# Mutating a minibinder against the phosphatase PtpB

Target, the low molecular weight protein-tyrosine-phosphatase PtpB from Urinicoccus: MNILYICAGNTCRSPMAQYYSQGAFPGDNFRSRGLYGSGGPMSPGALEVLDQDGLDGRGHVSQTLQEEDLAWADWIVPMTRDIQDQLRGLGENKVFGFWDQGGSEIPDPYGGDGTIYQITYDLLKKNIHLMMETLEG

Starting binder, 63 residues: QPPPEELTDAELLRRLAAGPDPAVAAVLHARIIARYRERIRAAGLDPDNITREELRELRRRAQ

Co-folded model of the target and the binder:
């Protein structure tokens, strides 16, 4: 399956989700994008939590979502309801909201310390496993 | 300064790269989604009811 994670800036939540998922689910394909990509790297807090998990996010470049990403995706996974609301018109059968399937929204860790990033990353892992059980089960 | 609706996608992307701007984001995302939906319609499919099998076929045609 092709899975597209979307957060606001594509420097924290969605790239952490992408990089974790690539390691945990090698039979599937993952991308991440933002509502407003900067062209910059993954945030230091996100890189640190990935490093501690043996994952290297230094190749990541923040990108705004494009039409080709929408066409590529089997599933679009917004980090929050607000992000989903900004992407109206994708069709109900294409969007997976964690909160609709027993999970939760993923709060923005931006500006937080390493503890906040670790909490966010652990929450992402939990929601991603619940999602993959639903989609692959 | 001109309203976001008058800007090109490149100008909108440049503004978003400089920081969050909900009005600019809304225009750009609406354009991206509209083009995605038109691509589906041009293939004879319903963008509100496309199956994953149909979506994979549409991707194959684009290669």
């Amino acid at each position: 399956m092709n899975i597209l994670y979307i957060c606001a800036g594509n420097t924290c939540r969605s790239p952490m989700a992408q990089y974790y998922s690539q390691g945990a689910f090698p039979g599937d394909n993952f991308r991440s994008r933002g509502l407003y990509g900067s062209g910059g790297p993954m945030s230091p807090g996100a890189l640190e939590v990935l490093d501690q998990d043996g994952l290297d996010g230094r190749g990541h470049v923040s990108q705004t979502l494009q039409e080709e990403d929408l066409a590529w995706a089997d599933w679009i996974v917004p980090m929050t309801r607000d992000i989903q609301d900004q992407l109206r018109g994708l069709g109900e059968n294409k969007v997976f909201g964690f909160w609709d399937q027993g999970g939760s929204e993923i709060p923005d860790p931006y500006g937080g310390d390493g503890t906040i990033y670790q909490i966010t990353y652990d929450l992402l892992k939990k929601n991603i496993h619940l999602m993959m059980e639903t989609l692959e089960g | 300064q001109p309203p976001p609706e008058e800007l090109t996608d490149a100008e909108l992307l440049r503004r978003l790269a400089a920081g969050p701007d909900p009005a600019v984001a809304a225009v750009l995302h609406a354009r991206i989604i509209a083009r995605y939906r038109e691509r589906i319609r041009a293939a004879g499919l319903d963008p509100d009811n496309i199956t994953r099998e149909e979506l994979r076929e549409l991707r194959r045609r684009a290669q």

Binder helix 1 lay against target Y36, S38 and T64. Helix 2 ran from target L35 across L65 to A71 and L87 to L90, while helix 3 reached target W72, D74, W75, N93 and K94. All structures and binding outcomes here were computed, not measured.

Mutations always refer to the binder. Each variant was compared with its parent, the best design at that point.

## 1. L28A and R35I

Together, L28A and R35I weakened predicted binding. In helix 2, L28 had only grazed target T64, whereas R35 had formed a salt bridge with target E67. The variant could not be placed reliably. Losing the charge pair is a plausible cause, but the mutations were not separated.

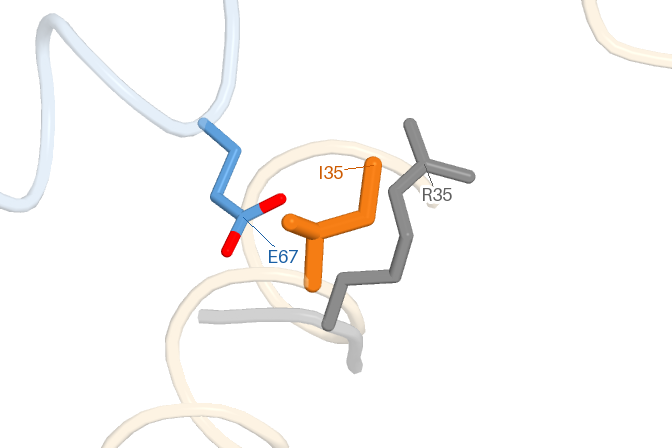
R35I near target E67, overlaid on the parent's pose, with the old side chain gray, the new one orange and the target blue. Each close-up shows one of several predicted models, with close polar atoms joined by dashes; the text goes by what most predictions agree on, which may be fewer bonds.

## 2. L16F

L16F produced a large predicted loss. The helix 1 leucine had rested against target Y36, and with phenylalanine no dependable binding mode emerged. The larger, rigid ring may have been hard to accommodate.

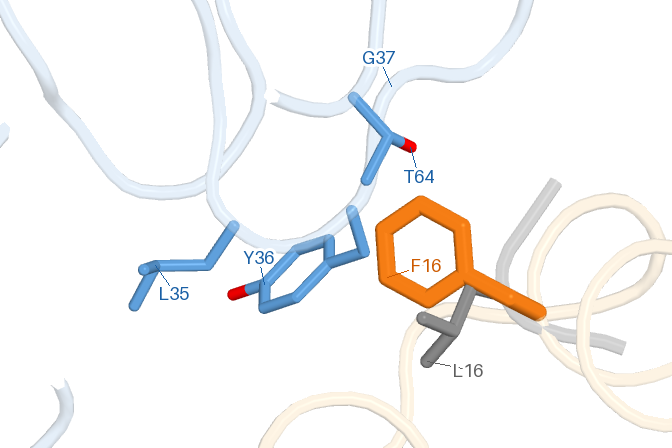
L16F overlaid on the parent's pose, near target L35, Y36, G37 and T64.

## 3. L13Q

L13Q was predicted to improve binding. This helix 1 position went from packing against target T64 to lightly touching Q66, while binder Y36 lost its packing with target K94. An amide may suit these polar neighbours better than leucine, though no new contact clearly explained the gain. This variant became the parent.

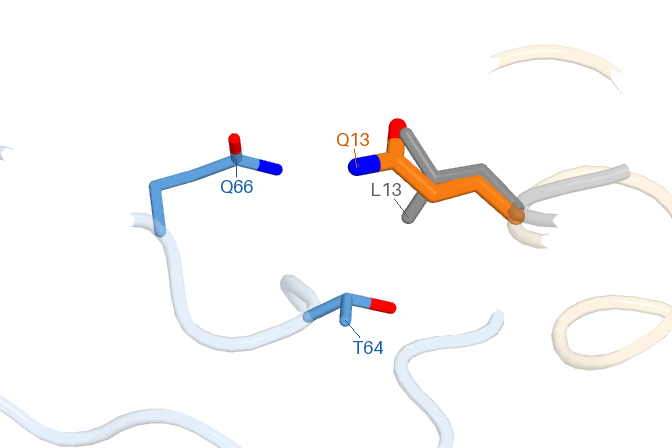
L13Q beside target T64 and Q66.

## 4. L16F

On the new parent, L16F gave a predicted loss. Phenylalanine met target Y36 as leucine had, but binder A17 no longer packed against target S38. The extra bulk perhaps disturbed the seating of helix 1.

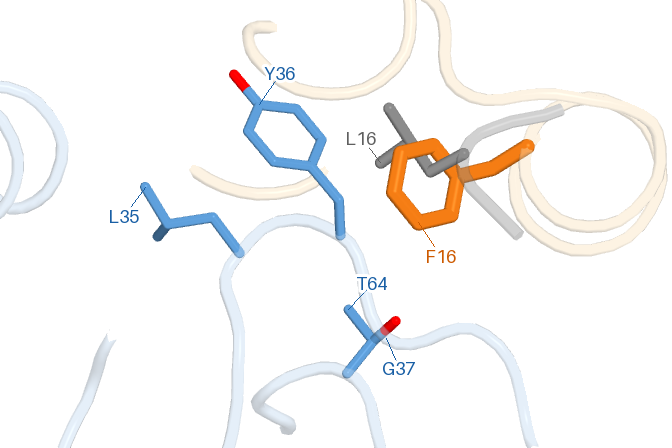
L16F with target L35, Y36, G37 and T64.

## 5. A25G and L55E

Predicted binding was stronger with A25G and L55E. In helix 2, glycine kept only a trace of alanine's contact with target Y36. In helix 3, leucine had lain against target N93 and K94, and glutamate now formed a salt bridge with K94.

Elsewhere, binder I32 gained packing with target L65, binder Y36 with K94, and binder R56 paired with D74. Binder R37 lost its packing with target G89, R39 its salt bridge to E67, and I50 its backbone hydrogen bond to N93. The E55 charge pair is an appealing explanation, but neither mutation was tested alone. Both were carried forward.

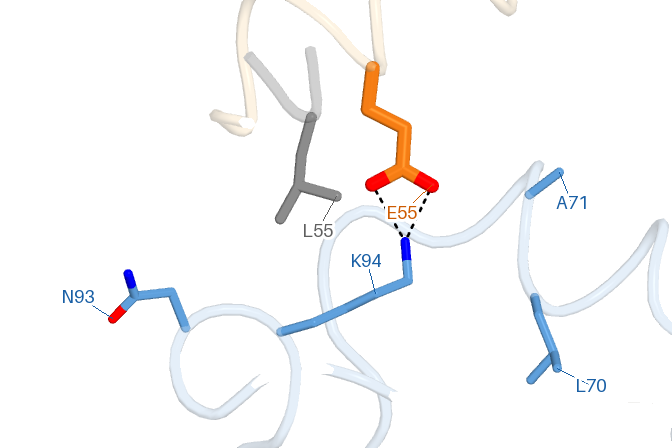
L55E among target L70, A71, N93 and K94.

## 6. L16F

Added to this parent, L16F was predicted to impair binding. The ring reached target L35 as well as Y36, but binder A17 came away from target S38 and binder I32 from L65. The added local contact apparently did not repay those losses.

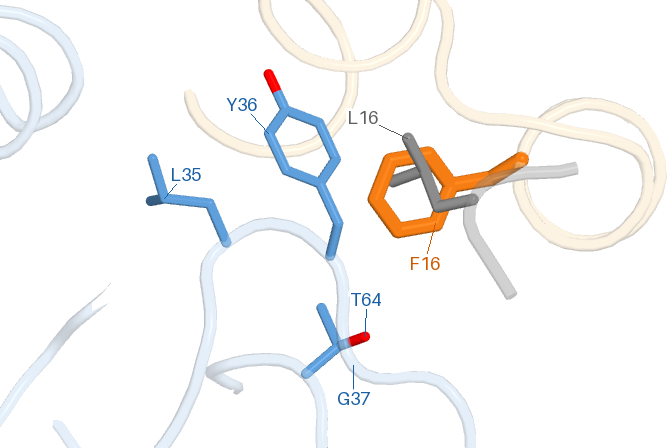
L16F shown alongside target L35, Y36, G37 and T64.

## 7. R59N

R59N led to weaker predicted binding. The helix 3 arginine had hydrogen-bonded to the backbone of target A71, W72 and A73, packed against A71 and W72, and paired with D74, despite the positive K94 nearby. Asparagine retained only the A71 interactions, probably because it was too short to span that stretch and had no charge to offer D74.

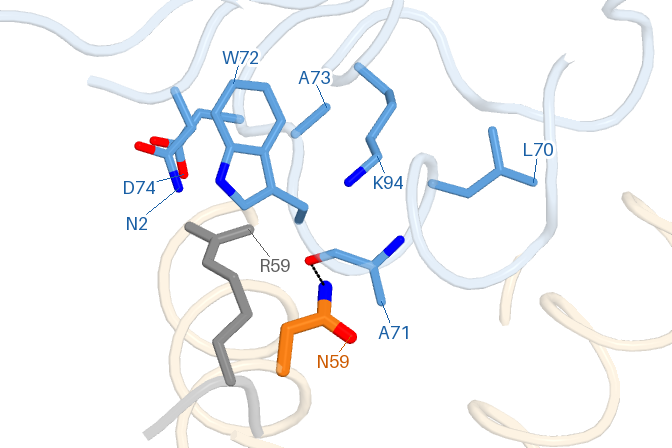
R59N with the target stretch from L70 to D74, plus N2 and K94.

## 8. H29V

H29V left predicted binding essentially unchanged, and the parent was kept. Valine preserved this helix 2 position's packing with target L35 but lost histidine's hydrogen bond to the L35 backbone. Either that bond contributed little, or packing changes elsewhere, such as binder P22 meeting target Y36, compensated.

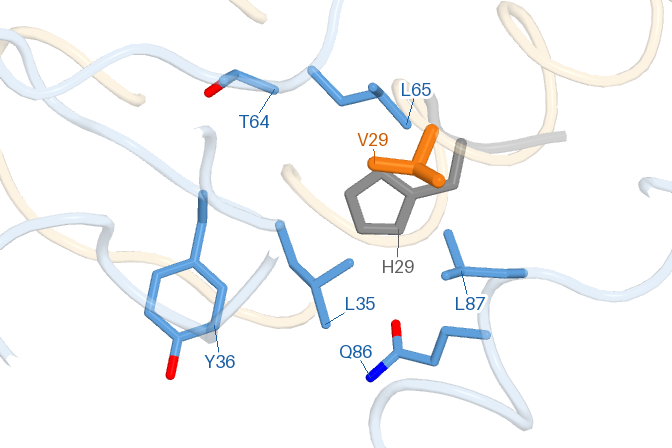
H29V near target L35, Y36, T64, L65, Q86 and L87.

## 9. R52V

A predicted loss followed R52V. From helix 3, arginine had lain against target W75 and hydrogen-bonded to the N93 backbone. Valine only brushed D74, W75 and N93, suggesting that reach and a hydrogen-bond donor mattered here.

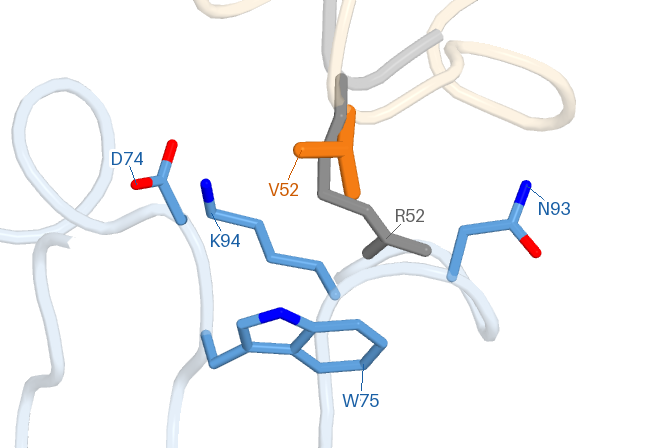
R52V beside target D74, W75, N93 and K94.

## 10. R52E

With R52E, predicted binding was much weaker. The binder shifted, and position 52 left target W75 and N93 for Y110. Binder R56 lost its salt bridge with target D74, and binder R59 its hold on A71. Repulsion from D74 may have contributed, and a carboxylate cannot replace arginine as a hydrogen-bond donor.

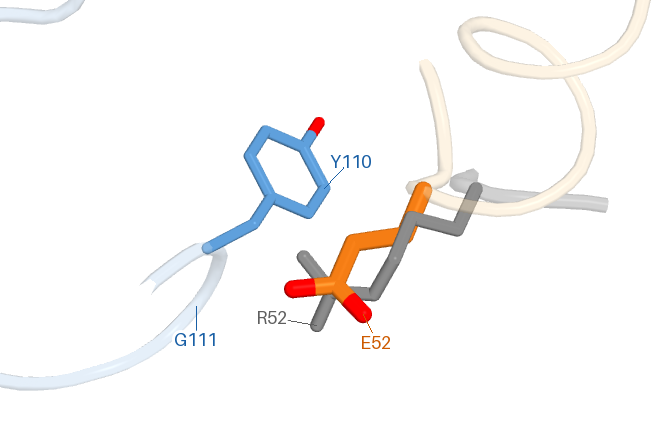
R52E near target Y110 and G111, with the parent overlaid on the variant's pose.

## 11. L28K

L28K was predicted to impair binding. Where leucine had skimmed target T64, lysine hydrogen-bonded to Q66, as did binder Q13. However, binder A17 lost its packing with target S38, and binder R59 with A71. Exposed hydrogen bonds compete with water, so the new ones may have been worth little.

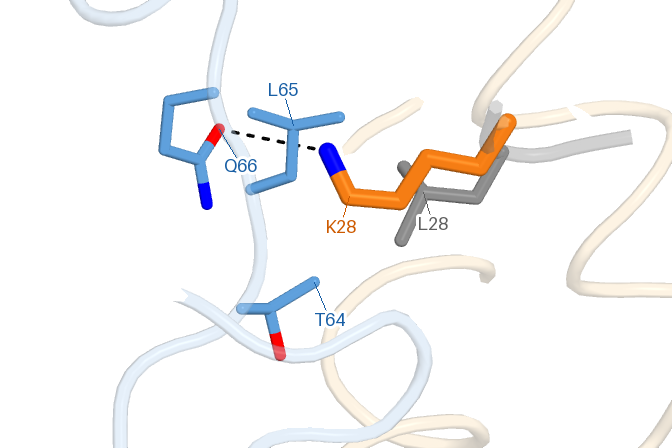
L28K with target T64, L65 and Q66.

## 12. R39Y

R39Y brought a large predicted loss. The helix 2 arginine had made only glancing contact with target E67, E68 and A71, yet the variant had no trustworthy docked position. Removing a positive charge near the glutamates while adding a bulky ring could account for this.

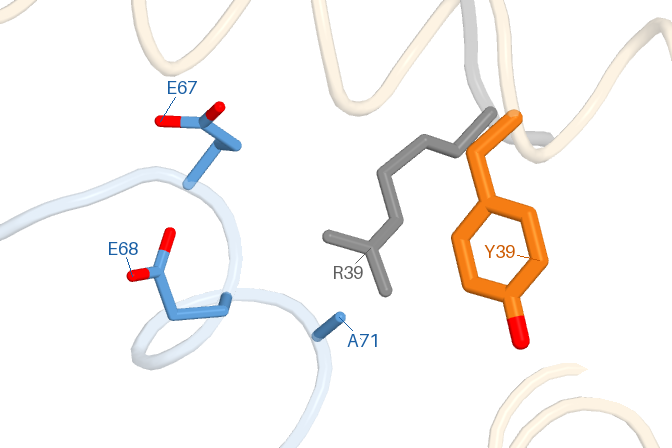
R39Y overlaid on the parent's pose, beside target E67, E68 and A71.

## 13. R39A

Predicted binding was weaker with R39A. Alanine made no consistent contact where arginine had bordered target E67, E68 and A71. The loss was milder than with tyrosine, which fits the idea that the charge helped at a distance and the ring carried an extra cost.

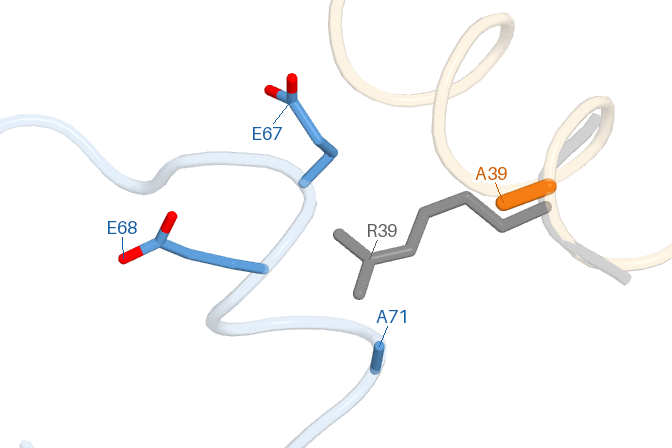
R39A with target E67, E68 and A71.

## 14. A17V

A17V was predicted to impair binding severely. Alanine in helix 1 had nestled against target S38, while valine only grazed G37 and S38. A branched side chain may fit poorly against this loop, and valine also favors helices less.

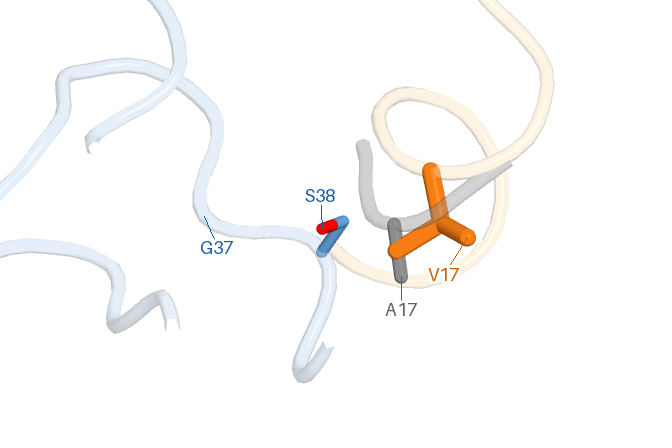
A17V next to target G37 and S38.

## 15. A10E and L16F

Combining A10E with L16F gave a large predicted loss. Position 10 in helix 1 made no lasting target contact before or after. F16 still met target Y36, but packing was lost between binder A17 and target S38, I32 and L65, and R59 and A71. L16F alone had cost less on this parent, so A10E seemed to add harm, for reasons its contacts did not reveal.

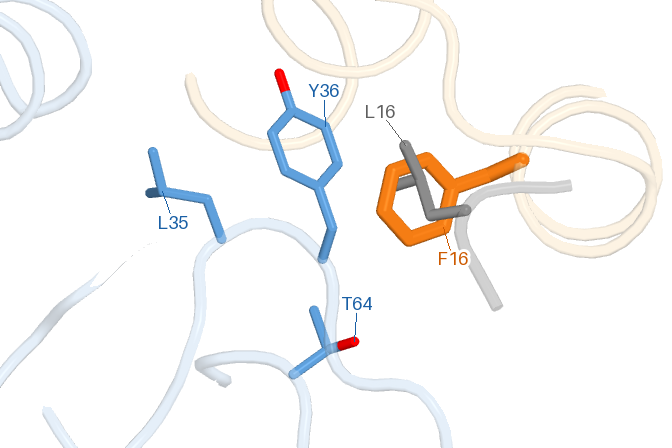
L16F beside target L35, Y36 and T64.

## 16. D21V and R52Y

Predicted binding was far weaker with D21V and R52Y. Loop position 21 stayed at the fringe of target Y36. Tyrosine at 52 packed against target D74 and W75 but lacked arginine's bond to the N93 backbone. That echoed the other R52 replacements, although D21V may have shared responsibility.

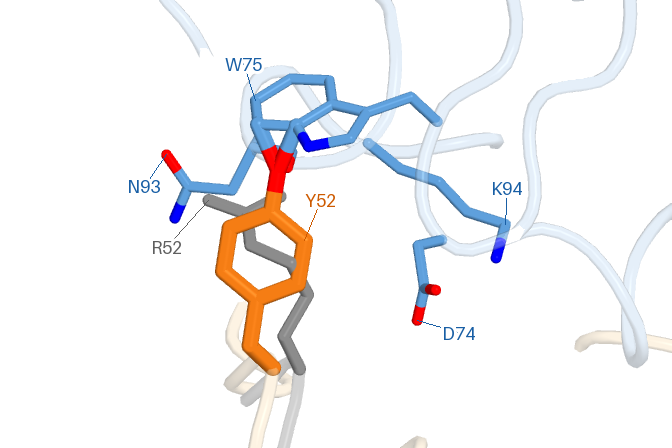
R52Y among target D74, W75, N93 and K94.

## 17. I32P and R35T

The pair I32P and R35T caused a large predicted loss. I32 had covered target L65, Q66 and E67, and R35 had paired with E67. No reliable complex was obtained. Proline could have distorted helix 2 and threonine removed the charge, so either might have been enough.

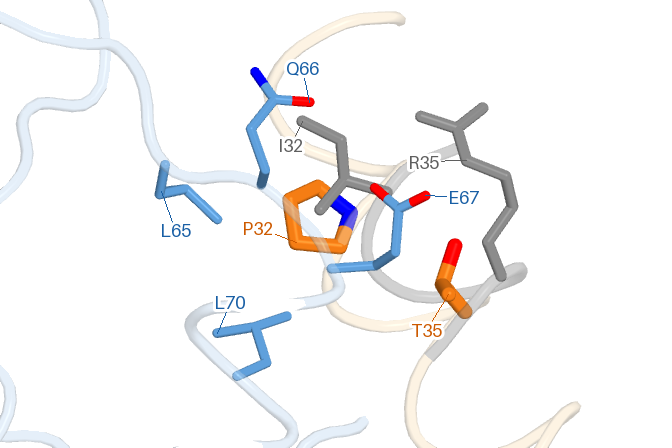
I32P and R35T overlaid on the parent's pose, near target L65, Q66, E67 and L70.

## 18. L16N

L16N yielded a predicted gain. Asparagine kept the packing against target Y36 and added hydrogen bonds to T64 and the L35 backbone. Binder Q13 also bonded to target Q66. Binder A17 lost its packing with target S38, so that loss alone probably did not explain the L16F results. A compact amide apparently satisfied polar groups that neither leucine nor phenylalanine could. This variant became the parent.

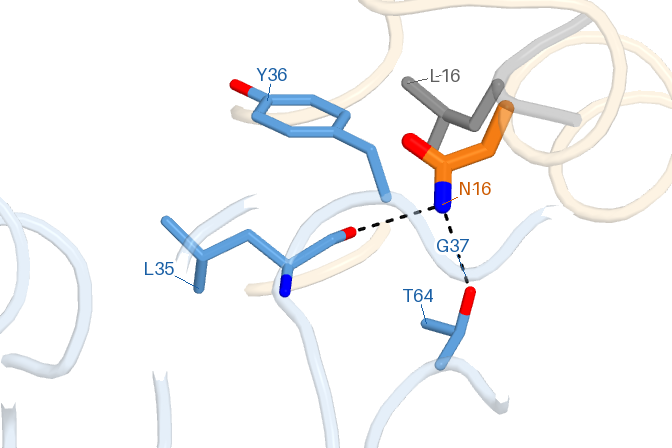
L16N with target L35, Y36, G37 and T64.

## 19. R35V

R35V made predicted binding much weaker. Arginine had both leaned on target E67 and formed a salt bridge with it, and the valine variant could not be docked with confidence. As a single mutation, it supported the inference that losing R35 had also hurt variants 1 and 17.

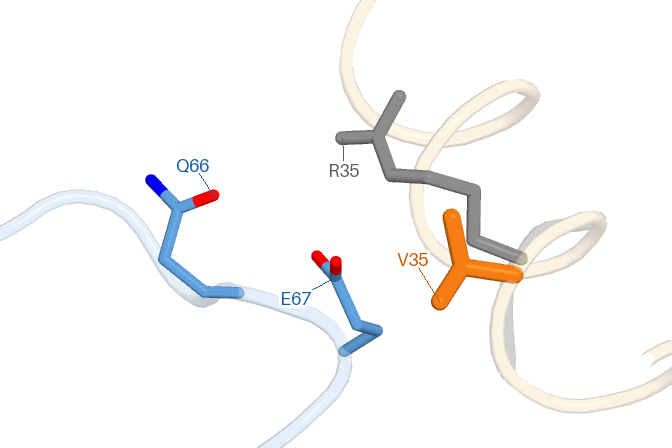
R35V overlaid on the parent's pose, beside target Q66 and E67.

## What this target wants from a binder

The best design was variant 18, carrying L13Q, L16N, A25G and L55E. Its predicted binding was far stronger than the starting design's, and its interface was modelled with confidence.

Final sequence: QPPPEELTDAELQRRNAAGPDPAVGAVLHARIIARYRERIRAAGLDPDNITREEERELRRRAQ

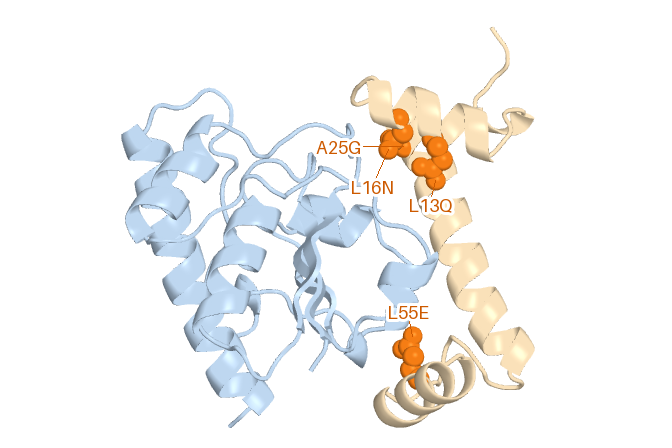
The final complex, with the target pale blue, the binder pale orange and side chains that differ from the start as orange spheres.

In helix 1, the predictions favored amides: Q13 facing target Q66, and N16 between target L35, Y36 and T64. Position 17 did better as a small alanine than as valine.

Helix 2 supplied the hydrophobic centre, with binder I32 on target L65 to E67, I33 on L87 to L90, and binder Y36 among L70, A71 and L90. Their importance rests on modelled contacts, since none was mutated alone. Beside them, the predictions favored arginine at 35 and 39, near the acidic target E67, while position 29 accepted histidine or valine.

In helix 3, they favored long, charged side chains. Binder R52 and R59 bonded to the target backbone while resting on tryptophans, and R56 and R59 paired with target D74. E55 paired with target K94, though its predicted gain came jointly with G25.

The predictions argued against phenylalanine at 16, lysine at 28, and every tested replacement of R35, R39, R52 or R59. Proline within helix 2 is probably also best avoided.